An arginine, set between a proline and a phenylalanine in a loop, was the most distinctive residue of the site on this target, a bacterial AMMECR1 domain-containing protein. The binder was a nanobody. All structures and binding effects described here were predicted by computation, not measured in a laboratory.

Target sequence: MSSTSDLVFSPAQREALLGLAWESIERGLHGERIRLDASHYDDVLGADGASFVTLNLSGNLRGCIGSLEAHQPLVLDVSSNAHSAAFRDPRFSPVSARDLPQLDIHISVLTPASPMTFRSEAHLIEQLQPGVDGLILSLGTQRGTFLPSVWESLPDARDFLQQLKRKAGLPADFWSDDVRVDRYSTVSVSR

Starting nanobody: QVQLVESGGGLVQAGGSLRLSCTASGYIRSILAMAWYRQAPGKERELVAAIYMSGGIDYADSVKGRFTISRDNTKNTVSLQMDSLKPEDTAVYYCNAEILSPSGKFPVDFWGQGTQVTVSS

Co-folded model of the target and the binder:
Amino acid sequence: MSSTSDLVFSPAQREALLGLAWESIERGLHGERIRLDASHYDDVLGADGASFVTLNLSGNLRGCIGSLEAHQPLVLDVSSNAHSAAFRDPRFSPVSARDLPQLDIHISVLTPASPMTFRSEAHLIEQLQPGVDGLILSLGTQRGTFLPSVWESLPDARDFLQQLKRKAGLPADFWSDDVRVDRYSTVSVSR
Amino acid sequence: QVQLVESGGGLVQAGGSLRLSCTASGYIRSILAMAWYRQAPGKERELVAAIYMSGGIDYADSVKGRFTISRDNTKNTVSLQMDSLKPEDTAVYYCNAEILSPSGKFPVDFWGQGTQVTVSS
């Protein structure tokens, strides 16, 4: 079981995850799903994890599917998301065999989220780390999540938080001391 | 920064029509999907219609045959033509867009502030 903020994969673990993503896509070209037994993997790869799989074809985004919460072993999550990114992302046509030589796979694994402490909205904003922090904002049943990659489009922390509130179903200028915020990060796995 | 601006809401009698519009502007390389969601008082926000860069379209079952989503890629605008409106269509309607920035490798979804639609009986 990895730590919350220091998730690190060995070279062998990185190769295993990338290999599973590739195999999942290759089998999917033949209408098959990869078969895995998570108990045959080490404690890190076999533990519950949340991942995103991003596909680029000749440098252009071609699919991006993932999980925001850990609900299955990481190896199963990566394999499932790779298949979905290749064949079930409605924004793109399914990957074909001709695409494989120009296809690049990027895997992002989410670290466990941990609560933030803050005295005010201003204090929260001061603590945010652009380019690093993923955030989960909650108020009662209302909840929104932004991945760290969102900073690429919303580099100003105030704008980031305003859009996160809208994603959670709250007004952009809303604030209450009952708001809860958890932070997490991602670990990239690519060749 | 990216902005989504909605327009076209209002009050209409049952059986009537409205056309909602939403324009995305700002730091945009491509828009992978645009969608309309709605939220009635006391209910969860629900998808109404989505249109994808691939050309695919999804509708909620409750609006099929009455609502039509369309997209103008030259203006980054999505529209929702709402015909045969019913009182149960009363809600705040929210624009949503999944946008890839010029420097970004991953899409981000943006949300508008919403526009009120009220259908009187």

Numbering ran sequentially along each chain, not by an antibody scheme. The nanobody's CDR1 and CDR2 gathered around that target loop, Pro90 to Phe92, while CDR3 reached from target Leu61 to the helices bearing Ser153 and Lys167. Framework residues Arg45 and Trp111 hydrogen-bonded to the target backbone around Arg166.

The first candidate, Leu32Arg, replaced a CDR1 leucine that rested against target Arg91 and Phe92. It scored far below the starting design. No reliable binding position emerged, plausibly because a nonpolar contact had become a positive charge beside the target's arginine.

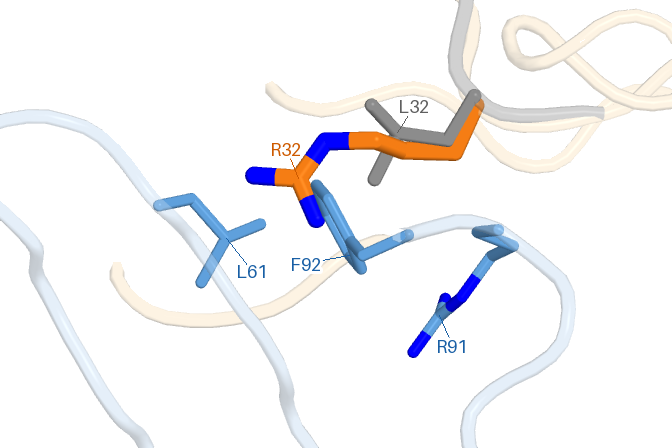
Leu32Arg overlaid on the earlier pose near target Leu61, Arg91 and Phe92, with the old side chain gray, the new one orange and target residues blue. Dashes in these pictures mark polar contacts in a single prediction; the description keeps to bonds found in a majority of the models.

Phe110Asp changed a CDR3 ring that lay against target Ser153, Leu154 and Gln163. This candidate scored far below the running best and could not be placed with confidence. A short carboxylate was probably a poor cover for the target's leucine, since burying a charge is costly.

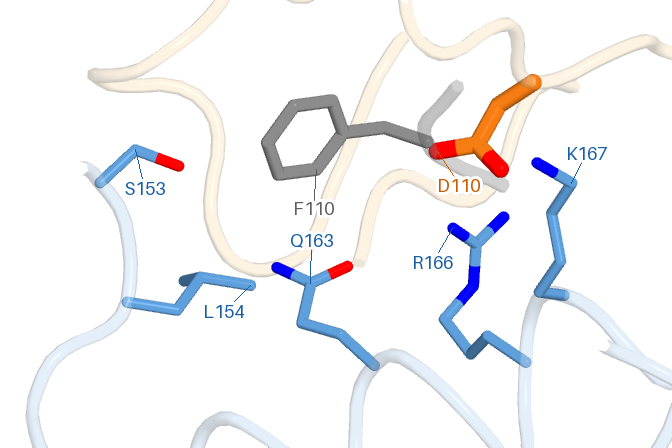
Phe110Asp beside target Ser153, Leu154 and Gln163.

In Ala33Gly + Met53Leu, the original alanine had grazed target Arg91 and the methionine had leaned on target Phe92. The pair scored far below the running best. Gly33 kept no stable contact, and Leu53 only brushed target Arg91. A branched leucine may have lacked methionine's reach, or glycine may have loosened CDR1.

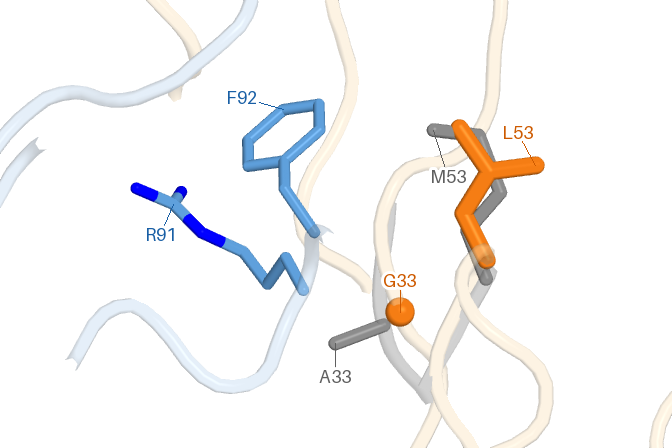
Ala33Gly + Met53Leu with target Arg91 and Phe92.

Glu98Tyr exchanged the CDR3 glutamate that formed a salt bridge with target Arg91. It scored far below the running best, and the modelled complex became uncertain. The bulky, neutral tyrosine presumably could not replace the charge pairing.

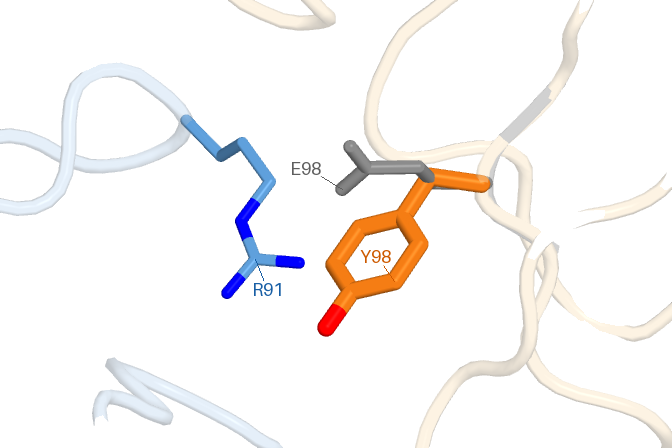
Glu98Tyr overlaid on the earlier pose beside target Arg91.

Next came Phe110Gly, at the ring touching target Ser153, Leu154 and Gln163. The result was a score far below the running best, with no dependable binding arrangement. Because glycine added no charge, losing the ring seemed enough to do harm, though backbone flexibility may have contributed.

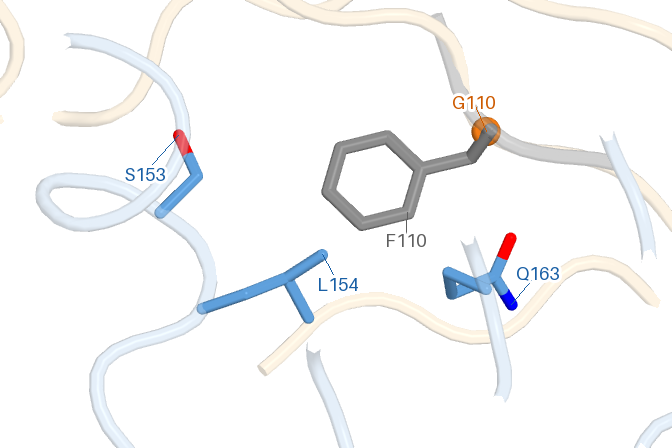
Phe110Gly overlaid on the earlier pose near target Ser153, Leu154 and Gln163.

Gly104Lys gave a side chain to a CDR3 glycine that skimmed target Glu152. It scored far below the running best, leaving the nanobody's placement in doubt. Despite the opposite charge nearby, the loop may have needed glycine's small size or unusual backbone angles.

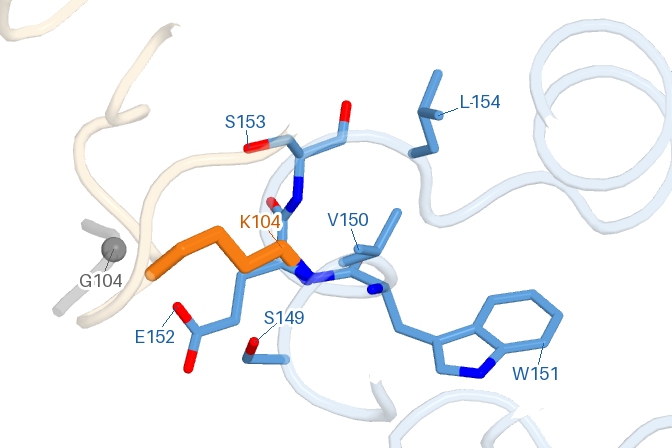
Gly104Lys overlaid on the earlier pose along target Ser149 to Leu154.

Binder Asp109 lay against target Lys167 and formed a salt bridge with it. Its mutation, Asp109Ile, scored far below the running best. No trustworthy complex was predicted, probably because isoleucine left the lysine without a charged partner.

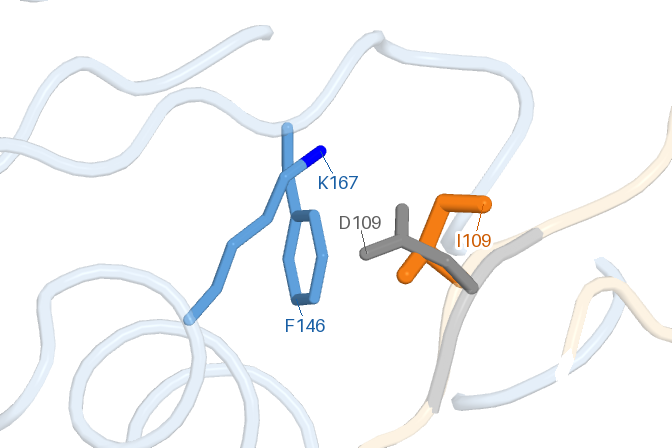
Asp109Ile overlaid on the earlier pose near target Phe146 and Lys167.

Lys105Glu reversed the charge of a CDR3 residue whose backbone hydrogen-bonded to target Glu152. It scored above the starting design and became the running best. The new glutamate sat near the like charge of target Glu152, which did not explain the gain. However, binder Ser101 acquired a hydrogen bond to that residue, and binder Pro102 settled against target Glu152 and Ser153, suggesting a useful adjustment of the loop.

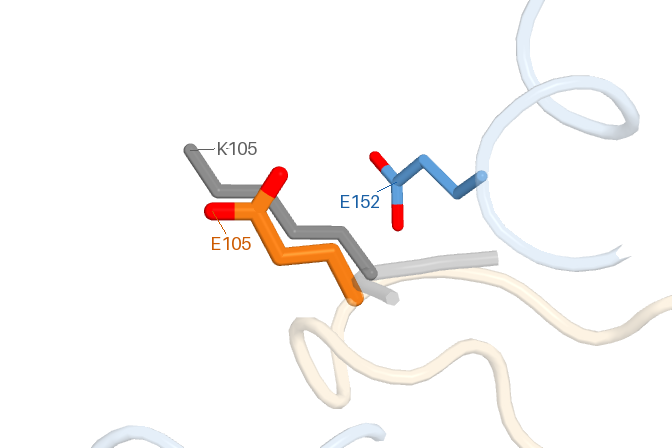
Lys105Glu beside target Glu152.

Tyr52Glu + Val108Ser altered a CDR2 tyrosine lying on target Pro90 and Arg91 and a CDR3 valine touching target Val150 and Ser153. Together they scored far below the running best. Both new residues made only glancing contacts, and the nanobody shifted. Binder Phe106 found additional partners, but binder Leu32, Ala33 and Met53 lost contacts with the arginine loop. Reduced nonpolar packing at either mutated position could have been responsible.

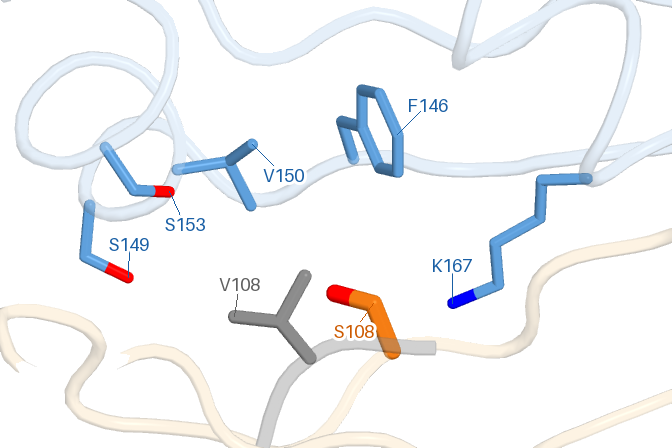
Val108Ser near target Phe146, Val150, Ser153 and Lys167.

Leu100Ser shortened a CDR3 side chain that pressed against target Leu61. This candidate scored above the running best and was carried forward with Glu105. Serine scarcely reached the target's leucine, but new hydrogen bonds joined binder Arg29 to target Asn60, the Gly104 backbone to the backbone of target Leu61, and the Glu105 backbone to target Asn56. Binder Pro107 lost a contact with target Arg91. The smaller residue may have let the loops approach the target's strands more closely.

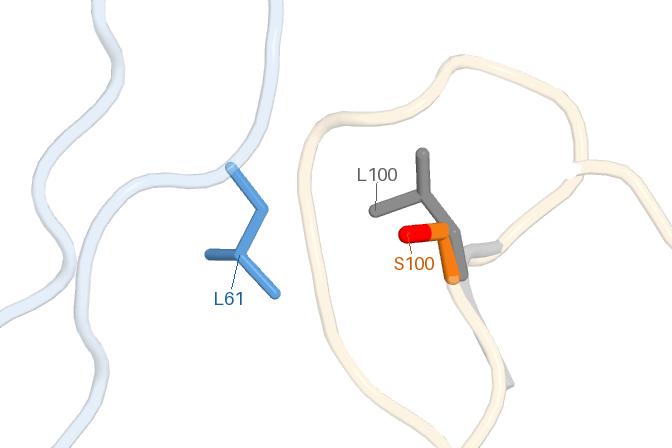
Leu100Ser beside target Leu61.

Ala33Met + Ser54Tyr enlarged two residues at the arginine loop. The alanine by then rested on target Arg91, while the serine hydrogen-bonded to the backbone of target Pro90 and Arg91 and touched Phe92. The candidate scored below the running best. Tyr54 kept only the Phe92 contact, Met33 hardly met Arg91, and binder Met53 came away from Phe92. The lost hydrogen bonds were a likely cost, although neither mutation was tested alone.

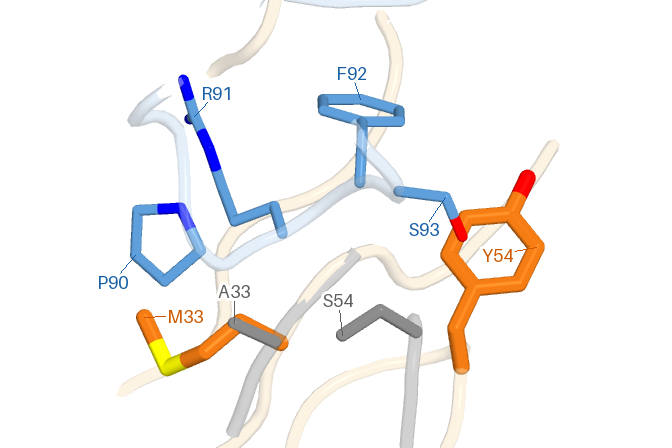
Ala33Met + Ser54Tyr along target Pro90 to Ser93.

Glu98Asn + Phe110Tyr changed both the salt-bridge partner of target Arg91 and the ring on target Leu154 and Gln163. Scoring far below the running best, the pair yielded no convincing bound structure. Either the missing charge or the added hydroxyl could have been at fault, and this candidate alone could not distinguish them.

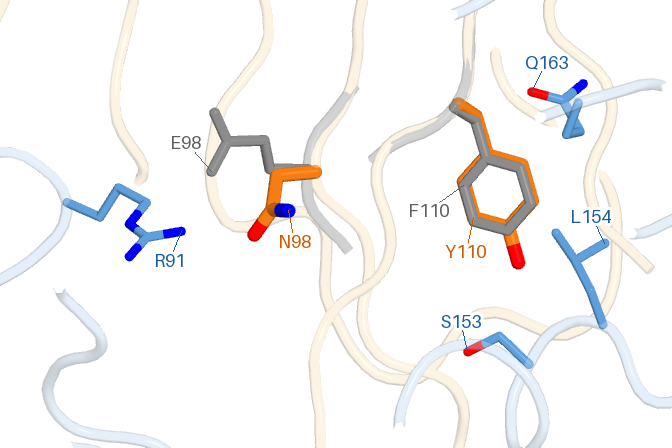
Glu98Asn + Phe110Tyr overlaid on the earlier pose near target Arg91, Leu154 and Gln163.

Arg29Ser replaced the CDR1 arginine that hydrogen-bonded to target Asn60. It scored far below the running best. Serine made no lasting target contact, and the bond from binder Glu105 to target Asn56 also disappeared. Arginine's long reach had probably helped secure this edge of the interface.

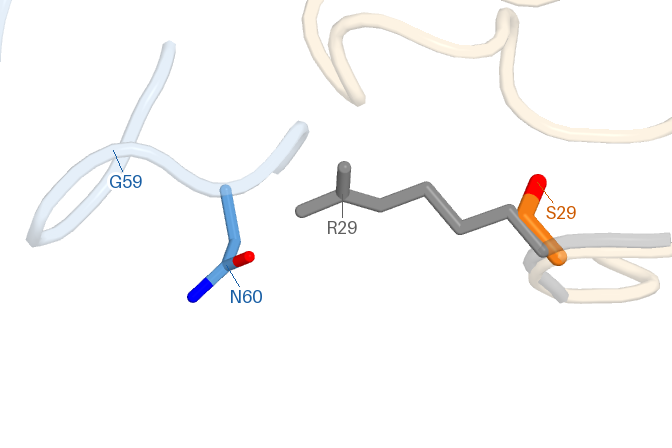
Arg29Ser near target Gly59 and Asn60.

With Ala33His, a ring took the place of the methyl group against target Arg91. The score fell far below the running best. Histidine found no steady partner, and although some contacts formed elsewhere, the binder lost those from Arg29 to target Asn60, Met53 to target Phe92 and Gly104 to target Leu61. The position seemed to have little room for bulk.

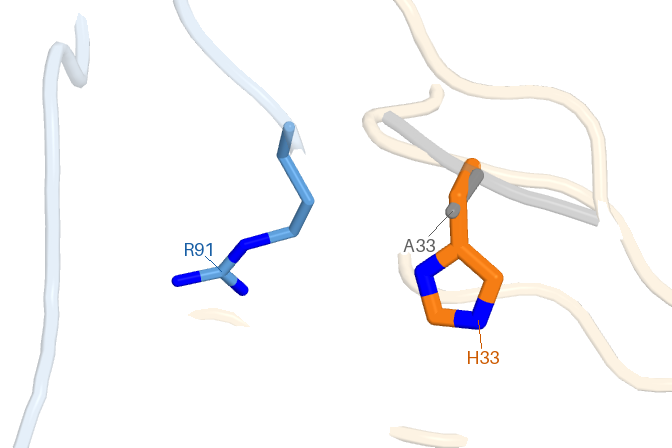
Ala33His beside target Arg91.

Phe110Tyr was then tried alone, at the ring contacting target Leu154 and Gln163. It scored about level with the running best and was not kept. Tyrosine preserved both contacts, although binder Glu105 lost its bond to target Asn56. Either aromatic ring apparently served, which pointed to Glu98Asn as the main liability in the earlier pair.

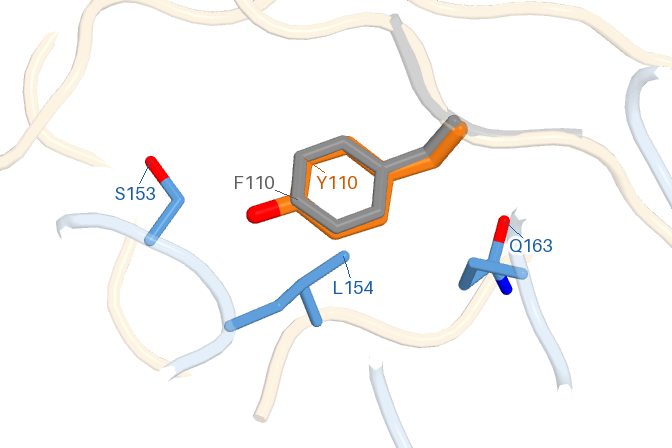
Phe110Tyr with target Ser153, Leu154 and Gln163.

Asp109Trp + Phe110Tyr combined that same ring substitution with a change to the aspartate paired with target Lys167. This combination scored far below the running best. Trp109 only brushed target Arg91, Phe146, Gln163 and Lys167, Tyr110 retained just target Leu154, and binder Arg45 lost its bond to the Lys167 backbone. Since tyrosine alone had been tolerated, exchanging the salt bridge for a bulky indole was the likelier cause.

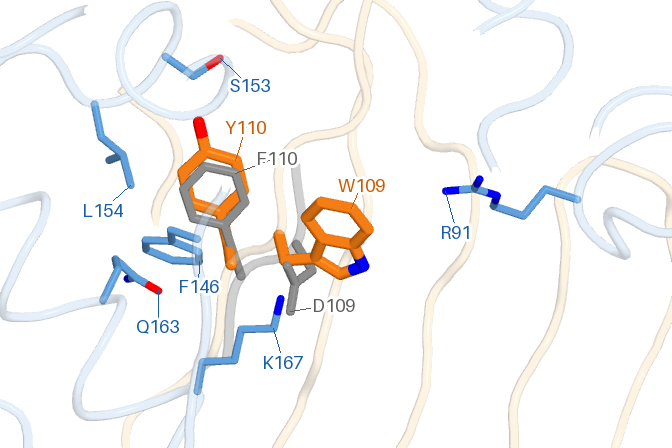
Asp109Trp + Phe110Tyr among target Arg91, Phe146, Leu154, Gln163 and Lys167.

Glu98Asp + Glu105Lys shortened the acid paired with target Arg91 and restored lysine where the binder backbone bonded to target Asn56. The candidate scored above the running best and replaced it. Asp98 kept the salt bridge and also nestled against Arg91, which binder Pro107 touched again. Lys105 made only faint contact with target Thr54, Asn56 and Leu61. A closer fit around the arginine may have helped, but neither mutation could be credited separately.

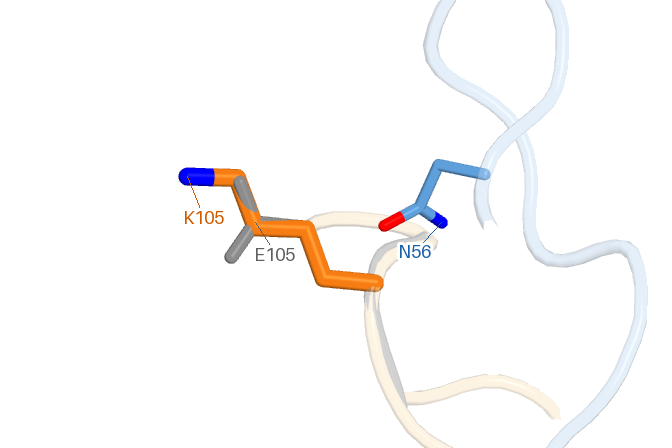
Glu105Lys beside target Asn56.

That candidate was the best overall and scored far above the start. With position 105 back to lysine, it differed from the starting nanobody only by Glu98Asp + Leu100Ser.

Final nanobody: QVQLVESGGGLVQAGGSLRLSCTASGYIRSILAMAWYRQAPGKERELVAAIYMSGGIDYADSVKGRFTISRDNTKNTVSLQMDSLKPEDTAVYYCNADISSPSGKFPVDFWGQGTQVTVSS

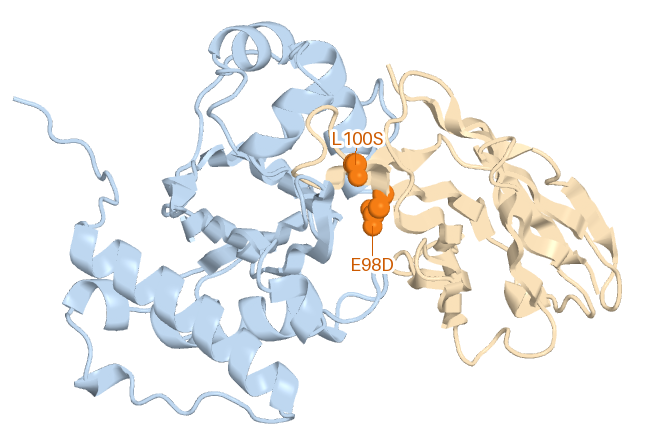
The final complex, with the target pale blue, the binder pale orange and the side chains from Glu98Asp + Leu100Ser as orange spheres.

Taken together, the predictions favored a binder with two acidic anchors: position 98 facing target Arg91, and Asp109 facing target Lys167. They favored an aromatic ring at 110 over target Leu154 and Gln163. Around the target's arginine loop, they preferred nonpolar Leu32 and small Ala33, with Tyr52, Met53 and Ser54 supported only by paired mutations, as was Val108 at the helix. Toward the target's strands, they favored a small serine at 100, glycine at 104 and the long reach of Arg29, while position 105 accommodated either charge. Predicted binding suffered when a candidate neutralized either acid, removed the ring at 110, put a positive charge at 32, or added bulk at 33 or 104.